Interviewer: The site on this Streptomyces nuclear transport factor 2 family protein sets a hydrophobic patch beside an acidic, glycine-rich loop. How does one minibinder suit both?

Target: MPKISAADVVEIHQVLGLFTHVMDNMELDALHLVVTEDVVIDPVGEGESDPEPIHGRETFRGLVALRTGAAADHHTLDPVVLVDEDGTVRARSRFLAVGPDGSVSNGEYRDVLRRTPEGWRISYRRAFHRKPLVVAPSAGLPSGAWGAHSGNVPTLS

Starting binder: SKKKKKKLSKEDREMIEKIEKEANKFLKKLEKKHKKNPDDELIKKLVKKVKFILKDLEKLKNSPDNFFEILGLYFKLKKMEKLVN

Structure prediction before any mutation:
Amino acid sequence: MPKISAADVVEIHQVLGLFTHVMDNMELDALHLVVTEDVVIDPVGEGESDPEPIHGRETFRGLVALRTGAAADHHTLDPVVLVDEDGTVRARSRFLAVGPDGSVSNGEYRDVLRRTPEGWRISYRRAFHRKPLVVAPSAGLPSGAWGAHSGNVPTLS
Amino acid sequence: SKKKKKKLSKEDREMIEKIEKEANKFLKKLEKKHKKNPDDELIKKLVKKVKFILKDLEKLKNSPDNFFEILGLYFKLKKMEKLVN
């Protein structure tokens, strides 16, 4: 049973890519084009503290504005759109981030997408660095969070 | 040659330093309150949590691109500040 169209997948890919431009260029007035008003940005901590999930676009905008300029260039790669049995639309993607010294960091986004009257928007984003693991994901990452359809590619219309 | 860990961007380093300044200011406030009421369990817990945030921020200065984690730690600090007058 089809749940999203190929055009929906293309629009979702546009949103995932636009997020990177908005953030890396500090074009924060454009955040409404990429995230919902009630977005959750869910950081993964690698230290002693559990970072607090950030609720709301305006709270997120204010926190990002603490940074005085672009810090790295993020490249969103290998996006996969997934549709759960209950109709929830998710995306998994990789990122490579190029720092000012030319160094590269490797990571993953796990997103929930919502269809709004203005188009598709990210309603939840978890971002974490990928480690070269042979057996298991990094500590604190949900191992079962990879989409409910990992054995079934989403049906595109 | 002394090639170490990746350097954090100037912008992220400046943001971490700003957050550290705010965290240390809050820690001083908490430590004053702790002296006045050593049995206040909330204050004792918050002192410990702010010290962990400071430790994690120091580690992040030598880590690659951890922007969302930095923001989440700052937001945690701001929420803890709301618990104390």
């Amino acid at each position: 049973m089809p749940k999203i169209s190929a055009a929906d997948v293309v629009e979702i890919h546009q949103v995932l890519g636009l997020f990177t431009h908005v953030m890396d260029n500090m074009e924060l007035d454009a955040l409404h084009l990429v995230v919902t008003e009630d977005v959750v940005i869910d950081p993964v901590g690698e230290g002693e503290s559990d970072p607090e999930p950030i609720h709301g676009r305006e709270t997120f905008r204010g926190l990002v504005a603490l940074r005085t300029g672009a810090a790295a260039d993020h490249h969103t790669l290998d996006p996969v759109v997934l549709v759960d049995e209950d109709g929830t639309v998710r995306a998994r993607s990789r990122f490579l981030a190029v720092g000012p010294d030319g160094s590269v960091s490797n990571g993953e986004y796990r997103d929930v997408l919502r269809r709004t009257p203005e188009g598709w928007r990210i309603s939840y984003r978890r971002a974490f660095h990928r480690k070269p693991l042979v057996v298991a994901p990094s500590a604190g990452l949900p191992s079962g969070a990879w989409g409910a359809h990992s054995g079934n590619v989403p049906t595109l219309s | 040659s002394k090639k170490k860990k990746k350097k954090l961007s100037k912008e992220d380093r400046e943001m971490i330093e700003k957050i550290e300044k705010e965290a240390n200011k809050f820690l001083k406030k908490l430590e004053k309150k702790h002296k006045k009421n050593p049995d206040d369990e909330l204050i004792k817990k918050l002192v410990k949590k702010v010290k962990f945030i400071l430790k994690d921020l120091e580690k992040l200065k030598n880590s690659p691109d951890n922007f969302f984690e930095i923001l989440g730690l700052y937001f945690k600090l701001k929420k803890m500040e709301k618990l104390v007058n």

Designer: Its third helix covers the patch, while its second meets the loop, target G45 to E52. All structures and binding effects here are model predictions, not experimental findings.

Interviewer: Take G72R with F75Y, in binder helix three. G72 hydrogen-bonds backbone to backbone with target E52, and F75 rests on target E52, P53, I54, T59 and L63.

Designer: Predicted binding is greatly reduced, with no reliable placement of the binder. Arginine may not fit where backbones approach so closely, though neither swap is isolated.

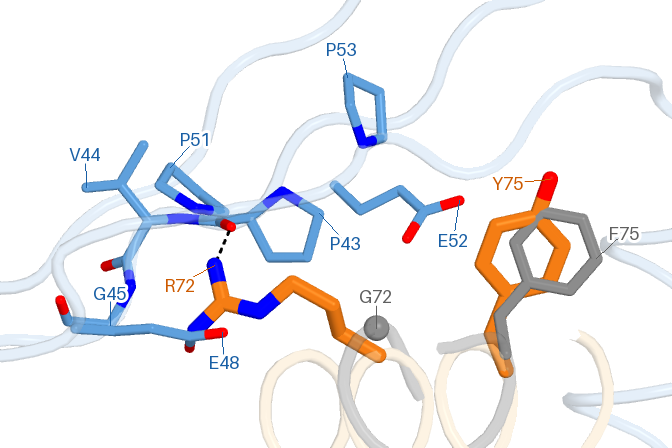
G72R and F75Y near target P51, E52 and P53, with old side chains gray, new ones orange and target residues blue. Dashes in these pictures mark polar contacts in a single prediction; the discussion ignores those that don't recur across predictions.

Interviewer: And K6Q with D56H? K6, in the binder's opening loop, touches target S103 and V104; D56, in helix two, hydrogen-bonds to target E48 and S49.

Designer: Predicted binding is weaker. Q6 loses the V104 bond. H56 still bonds to S49's side chain but gives up the loop backbone, whose NH groups probably suit a carboxylate better.

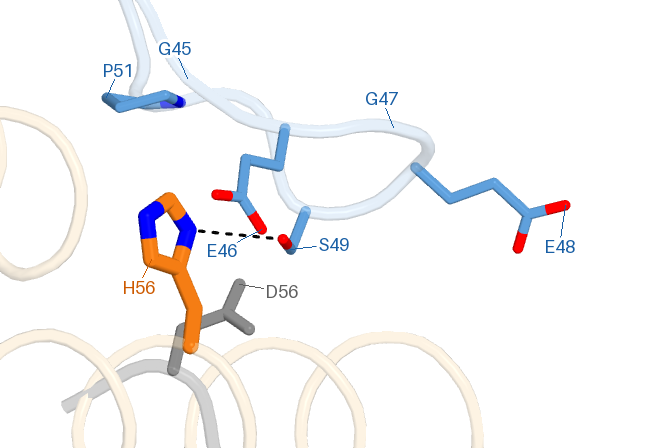
D56H beside target G47, E48 and S49.

Interviewer: What about M15I and F67I? M15, in helix one, contacts target L66 and R67; F67, in helix three, contacts target V64 and R67.

Designer: Predicted binding is essentially unchanged. I15 keeps both partners and I67 keeps R67, so another hydrophobic side chain seems adequate. The working design stays as it is.

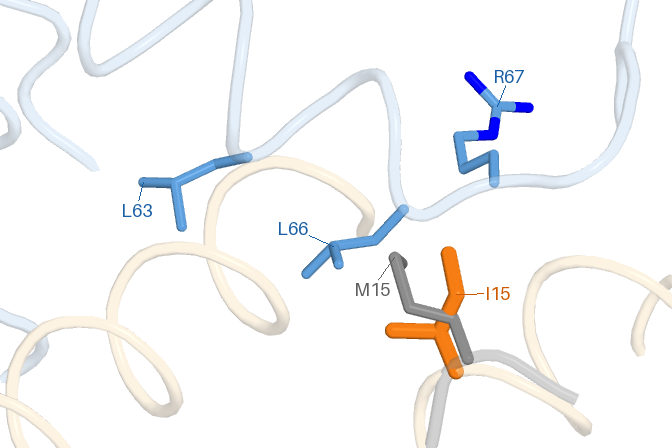
M15I beside target L66 and R67.

Interviewer: Suppose F67D comes with E69R, whose glutamate hydrogen-bonds to target E46's backbone.

Designer: That variant comes out behind in the prediction, although D67 forms a salt bridge with target R67, and R69 with E46. Exposed charge pairs may not repay the lost V64 packing and backbone bond.

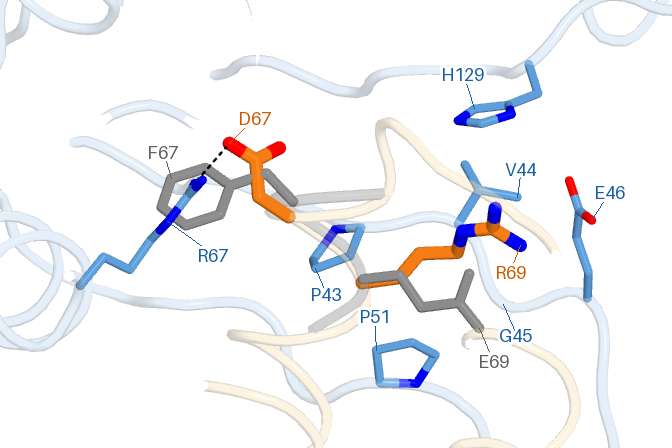
F67D and E69R with target V44, E46 and R67.

Interviewer: How do I53E and D65E fare? I53's backbone bonds to target S49; D65, in the loop before helix three, bonds to target H74 and H129.

Designer: Predicted binding is far weaker, and no dependable pose emerges. Glutamate may overreach at 65, or losing isoleucine may destabilize helix two.

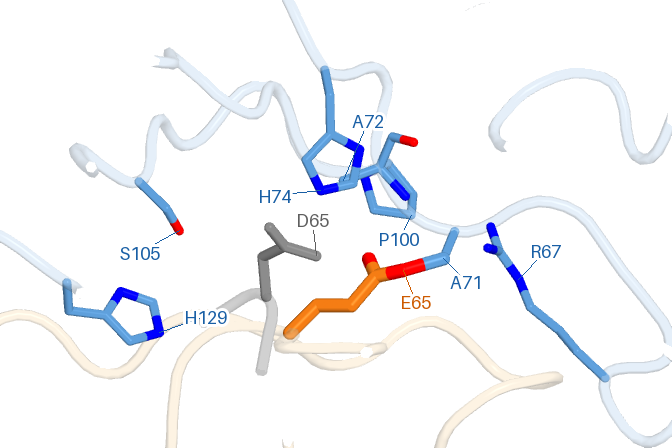
D65E near target H74 and H129.

Interviewer: Consider L73M and K76Q in helix three. L73 leans on target P51, and K76 bonds to target D50's backbone.

Designer: The variant is predicted to bind much more weakly. M73 only grazes the loop, Q76 switches to S49, and binder I53 and G72 lose their backbone bonds. The fit along the loop apparently slips.

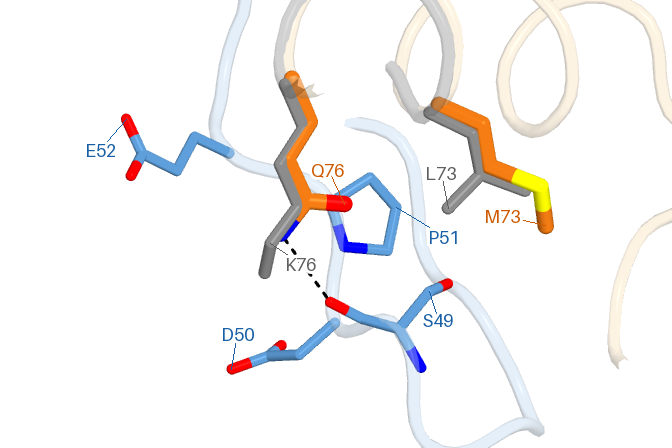
L73M and K76Q against target S49, D50 and P51.

Interviewer: What of D12Y and P64N? D12, in helix one, forms a salt bridge with target R67; loop residue P64 touches target S105.

Designer: Predicted binding is about the same, so neither is kept. Y12 meets target A71 and N64 bonds to S103, perhaps offsetting what is lost.

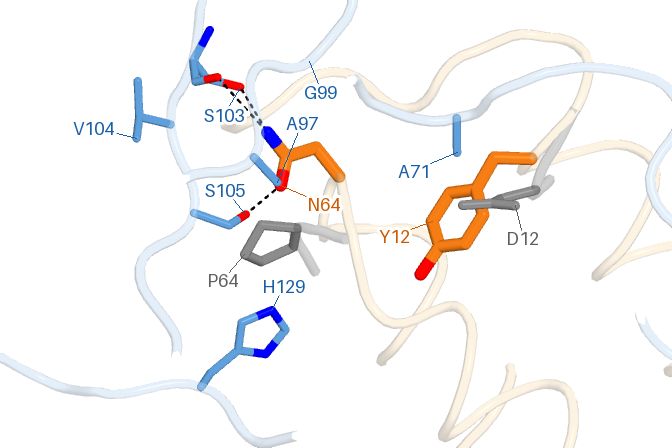
D12Y and P64N near target A71, S103 and S105.

Interviewer: Then K4G in the opening loop and K18M in helix one, where neither lysine steadily touches the target?

Designer: Predicted binding is improved, and this becomes the working design. The new residues make no lasting contact either, so the contacts don't explain the gain.

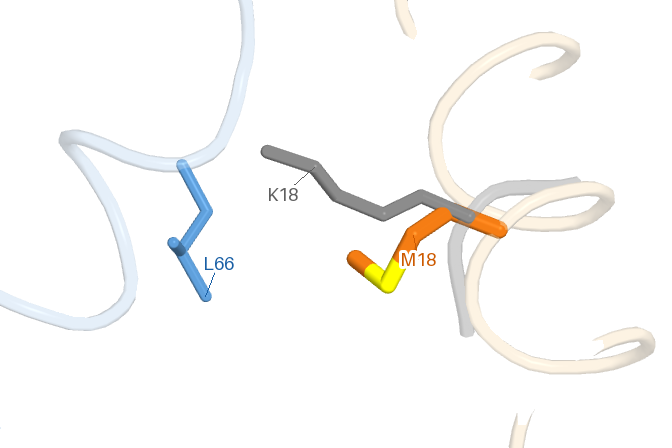
K18M with target L66.

Interviewer: Now F52I and L71W. Binder F52, in helix two, touches target E48 and bonds through its backbone to S49; L71, in helix three, sits against target I54, F60 and L63.

Designer: Predicted binding is reduced. I52 loses that bond, while W71 leaves I54 and F60, touching L63 and L66. Tryptophan is plausibly too bulky for leucine's niche.

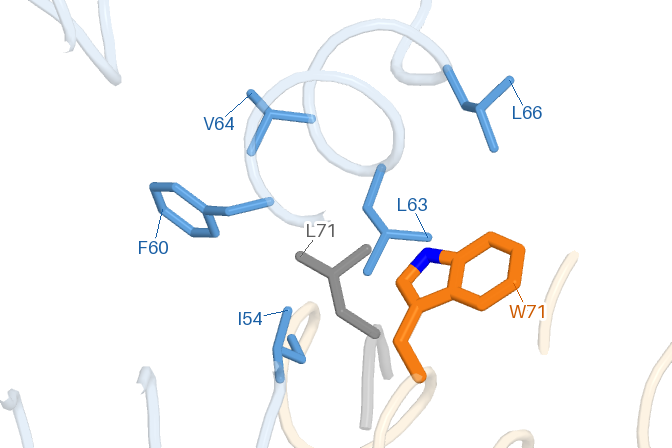
L71W among target I54, F60, L63 and L66.

Interviewer: What if F52G removes the ring beside target E48, and F75Y changes the one over target I54 and L63?

Designer: This pair comes out ahead in the prediction and joins the working design. G52 retains the S49 bond, Y75 keeps phenylalanine's partners, and binder K55 gains a salt bridge with E48, possibly using the vacated space. Credit can't be divided, but tyrosine's fit here points to G72R as the earlier problem.

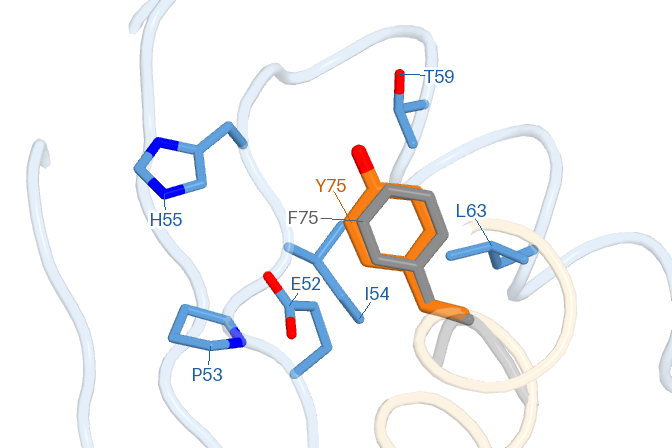
F75Y against target E52, P53, I54, T59 and L63.

Interviewer: How about K7N and D56Y? K7, in the opening loop, contacts target D101; D56 still grips target E48 and S49.

Designer: The prediction puts it behind. N7 hardly reaches D101, and Y56 lies on D50 and P51 without aspartate's hydrogen bonds. Packing seems a poor substitute there.

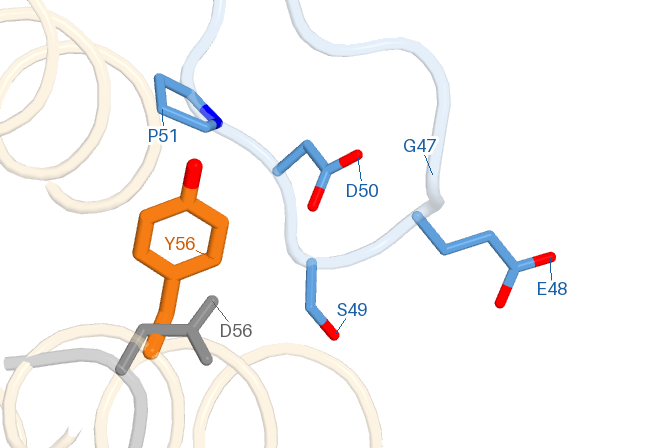
D56Y beside target S49, D50 and P51.

Interviewer: And D56E, at that same loop contact, with F67A beside target V64 and R67?

Designer: Predicted binding is sharply reduced. E56 scarcely meets the loop, and A67 only brushes R67. Aspartate's length probably matters as well as its charge, though the lost hydrophobic bulk may contribute.

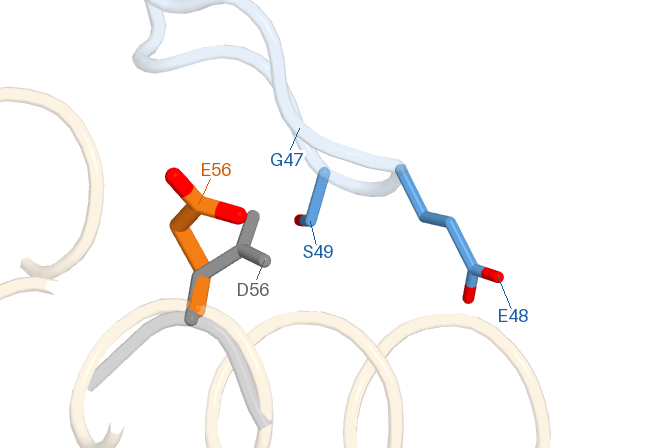
D56E near target G47, E48 and S49.

Interviewer: Take D12E and D65Y, replacing the aspartates that meet target R67 and H74, respectively.

Designer: Predicted binding is weaker. E12 loses the salt bridge; Y65 leaves H74 for target P100 and D101, keeping its backbone bond to H129. A short side chain may fit better at 65.

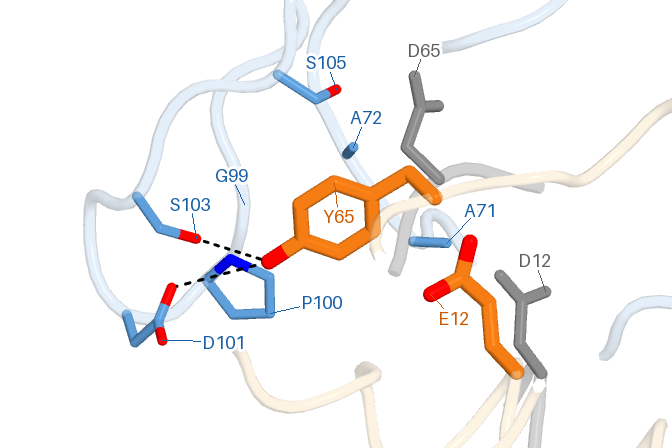
D12E and D65Y near target A71, P100 and D101.

Interviewer: What about E11P and K59R? E11, early in helix one, touches target R67 and G69; binder K59, in helix two, has no steady partner.

Designer: This variant is predicted to bind more tightly, and both swaps enter the working design. P11 keeps those contacts and R59 reaches target E46. Proline may steady the helix's first turn, and arginine may suit the acidic loop.

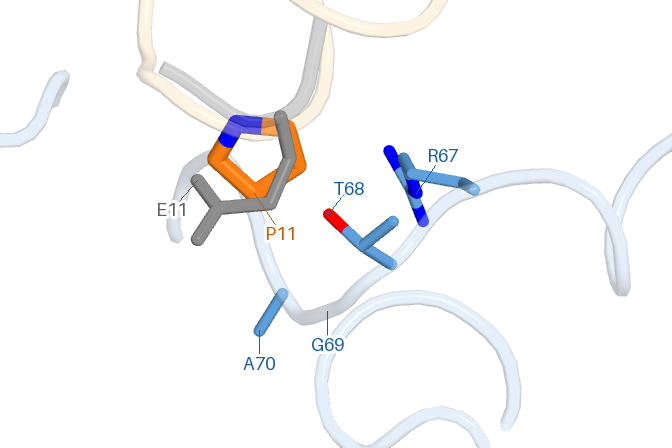
E11P beside target R67, T68 and G69.

Interviewer: And M15L with K49D? M15 lies against target L66 and R67; binder K49, in helix two, only skims target S49.

Designer: Predicted binding is effectively unchanged, and neither carries forward. L15 keeps L66 and D49 remains marginal, suggesting some latitude at both positions.

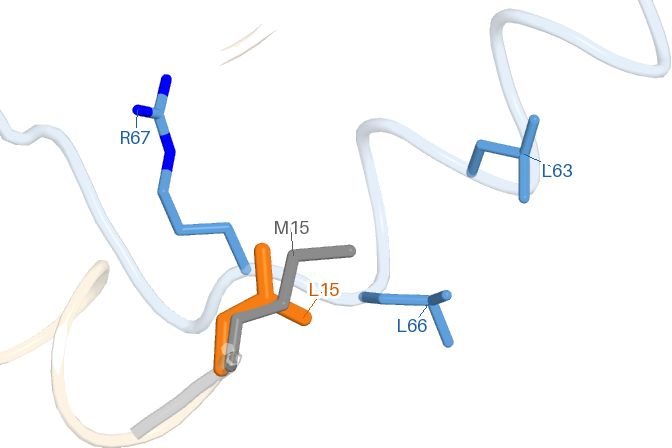
M15L near target L63, L66 and R67.

Interviewer: Consider D56N with F68L. D56 holds the loop, while F68, in helix three, nestles among target F19, I41, P43, F60, R125 and A127.

Designer: Predicted binding is reduced. N56 bonds only to S49's backbone, and L68 reaches just I41 and F60. Leucine likely underfills the pocket, and asparagine trades an accepting oxygen for a donor.

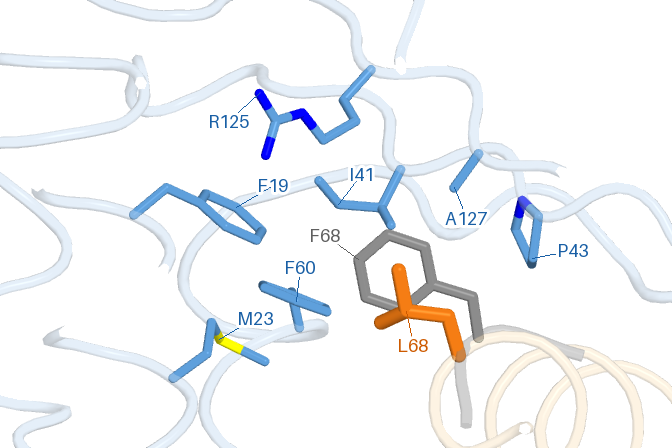
F68L among target F19, I41, P43 and F60.

Interviewer: Which design is best overall?

Designer: The one carrying K4G, E11P, K18M, F52G, K59R and F75Y. Its modelled interface is confident, and its predicted binding is far stronger than the starting binder's.

Final binder: SKKGKKKLSKPDREMIEMIEKEANKFLKKLEKKHKKNPDDELIKKLVKKVKGILKDLERLKNSPDNFFEILGLYYKLKKMEKLVN

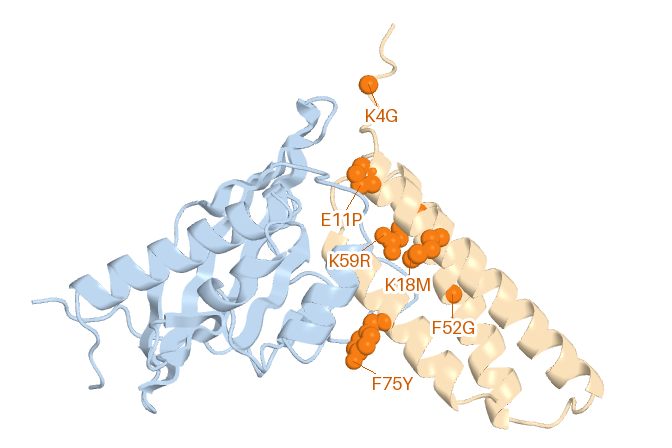
The final complex, target pale blue and binder pale orange, with changed side chains as orange spheres.

Interviewer: What does this target want from a binder?

Designer: Paired swaps leave individual effects uncertain, but the predictions favor a snug third helix: aromatic F68 in the pocket, leucine at 71, an aromatic ring at 75, and hydrophobic side chains at 67 and nearby 15. Along the target's acidic loop, they favor aspartate at binder 56, glycine at 72, retained L73 and K76, and positive K55, R59 and K79 facing glutamates. Aspartate also appears best at 65. They disfavor bulk at 71 or 72, shrinking 68, and trading close packing or backbone hydrogen bonds for exposed salt bridges.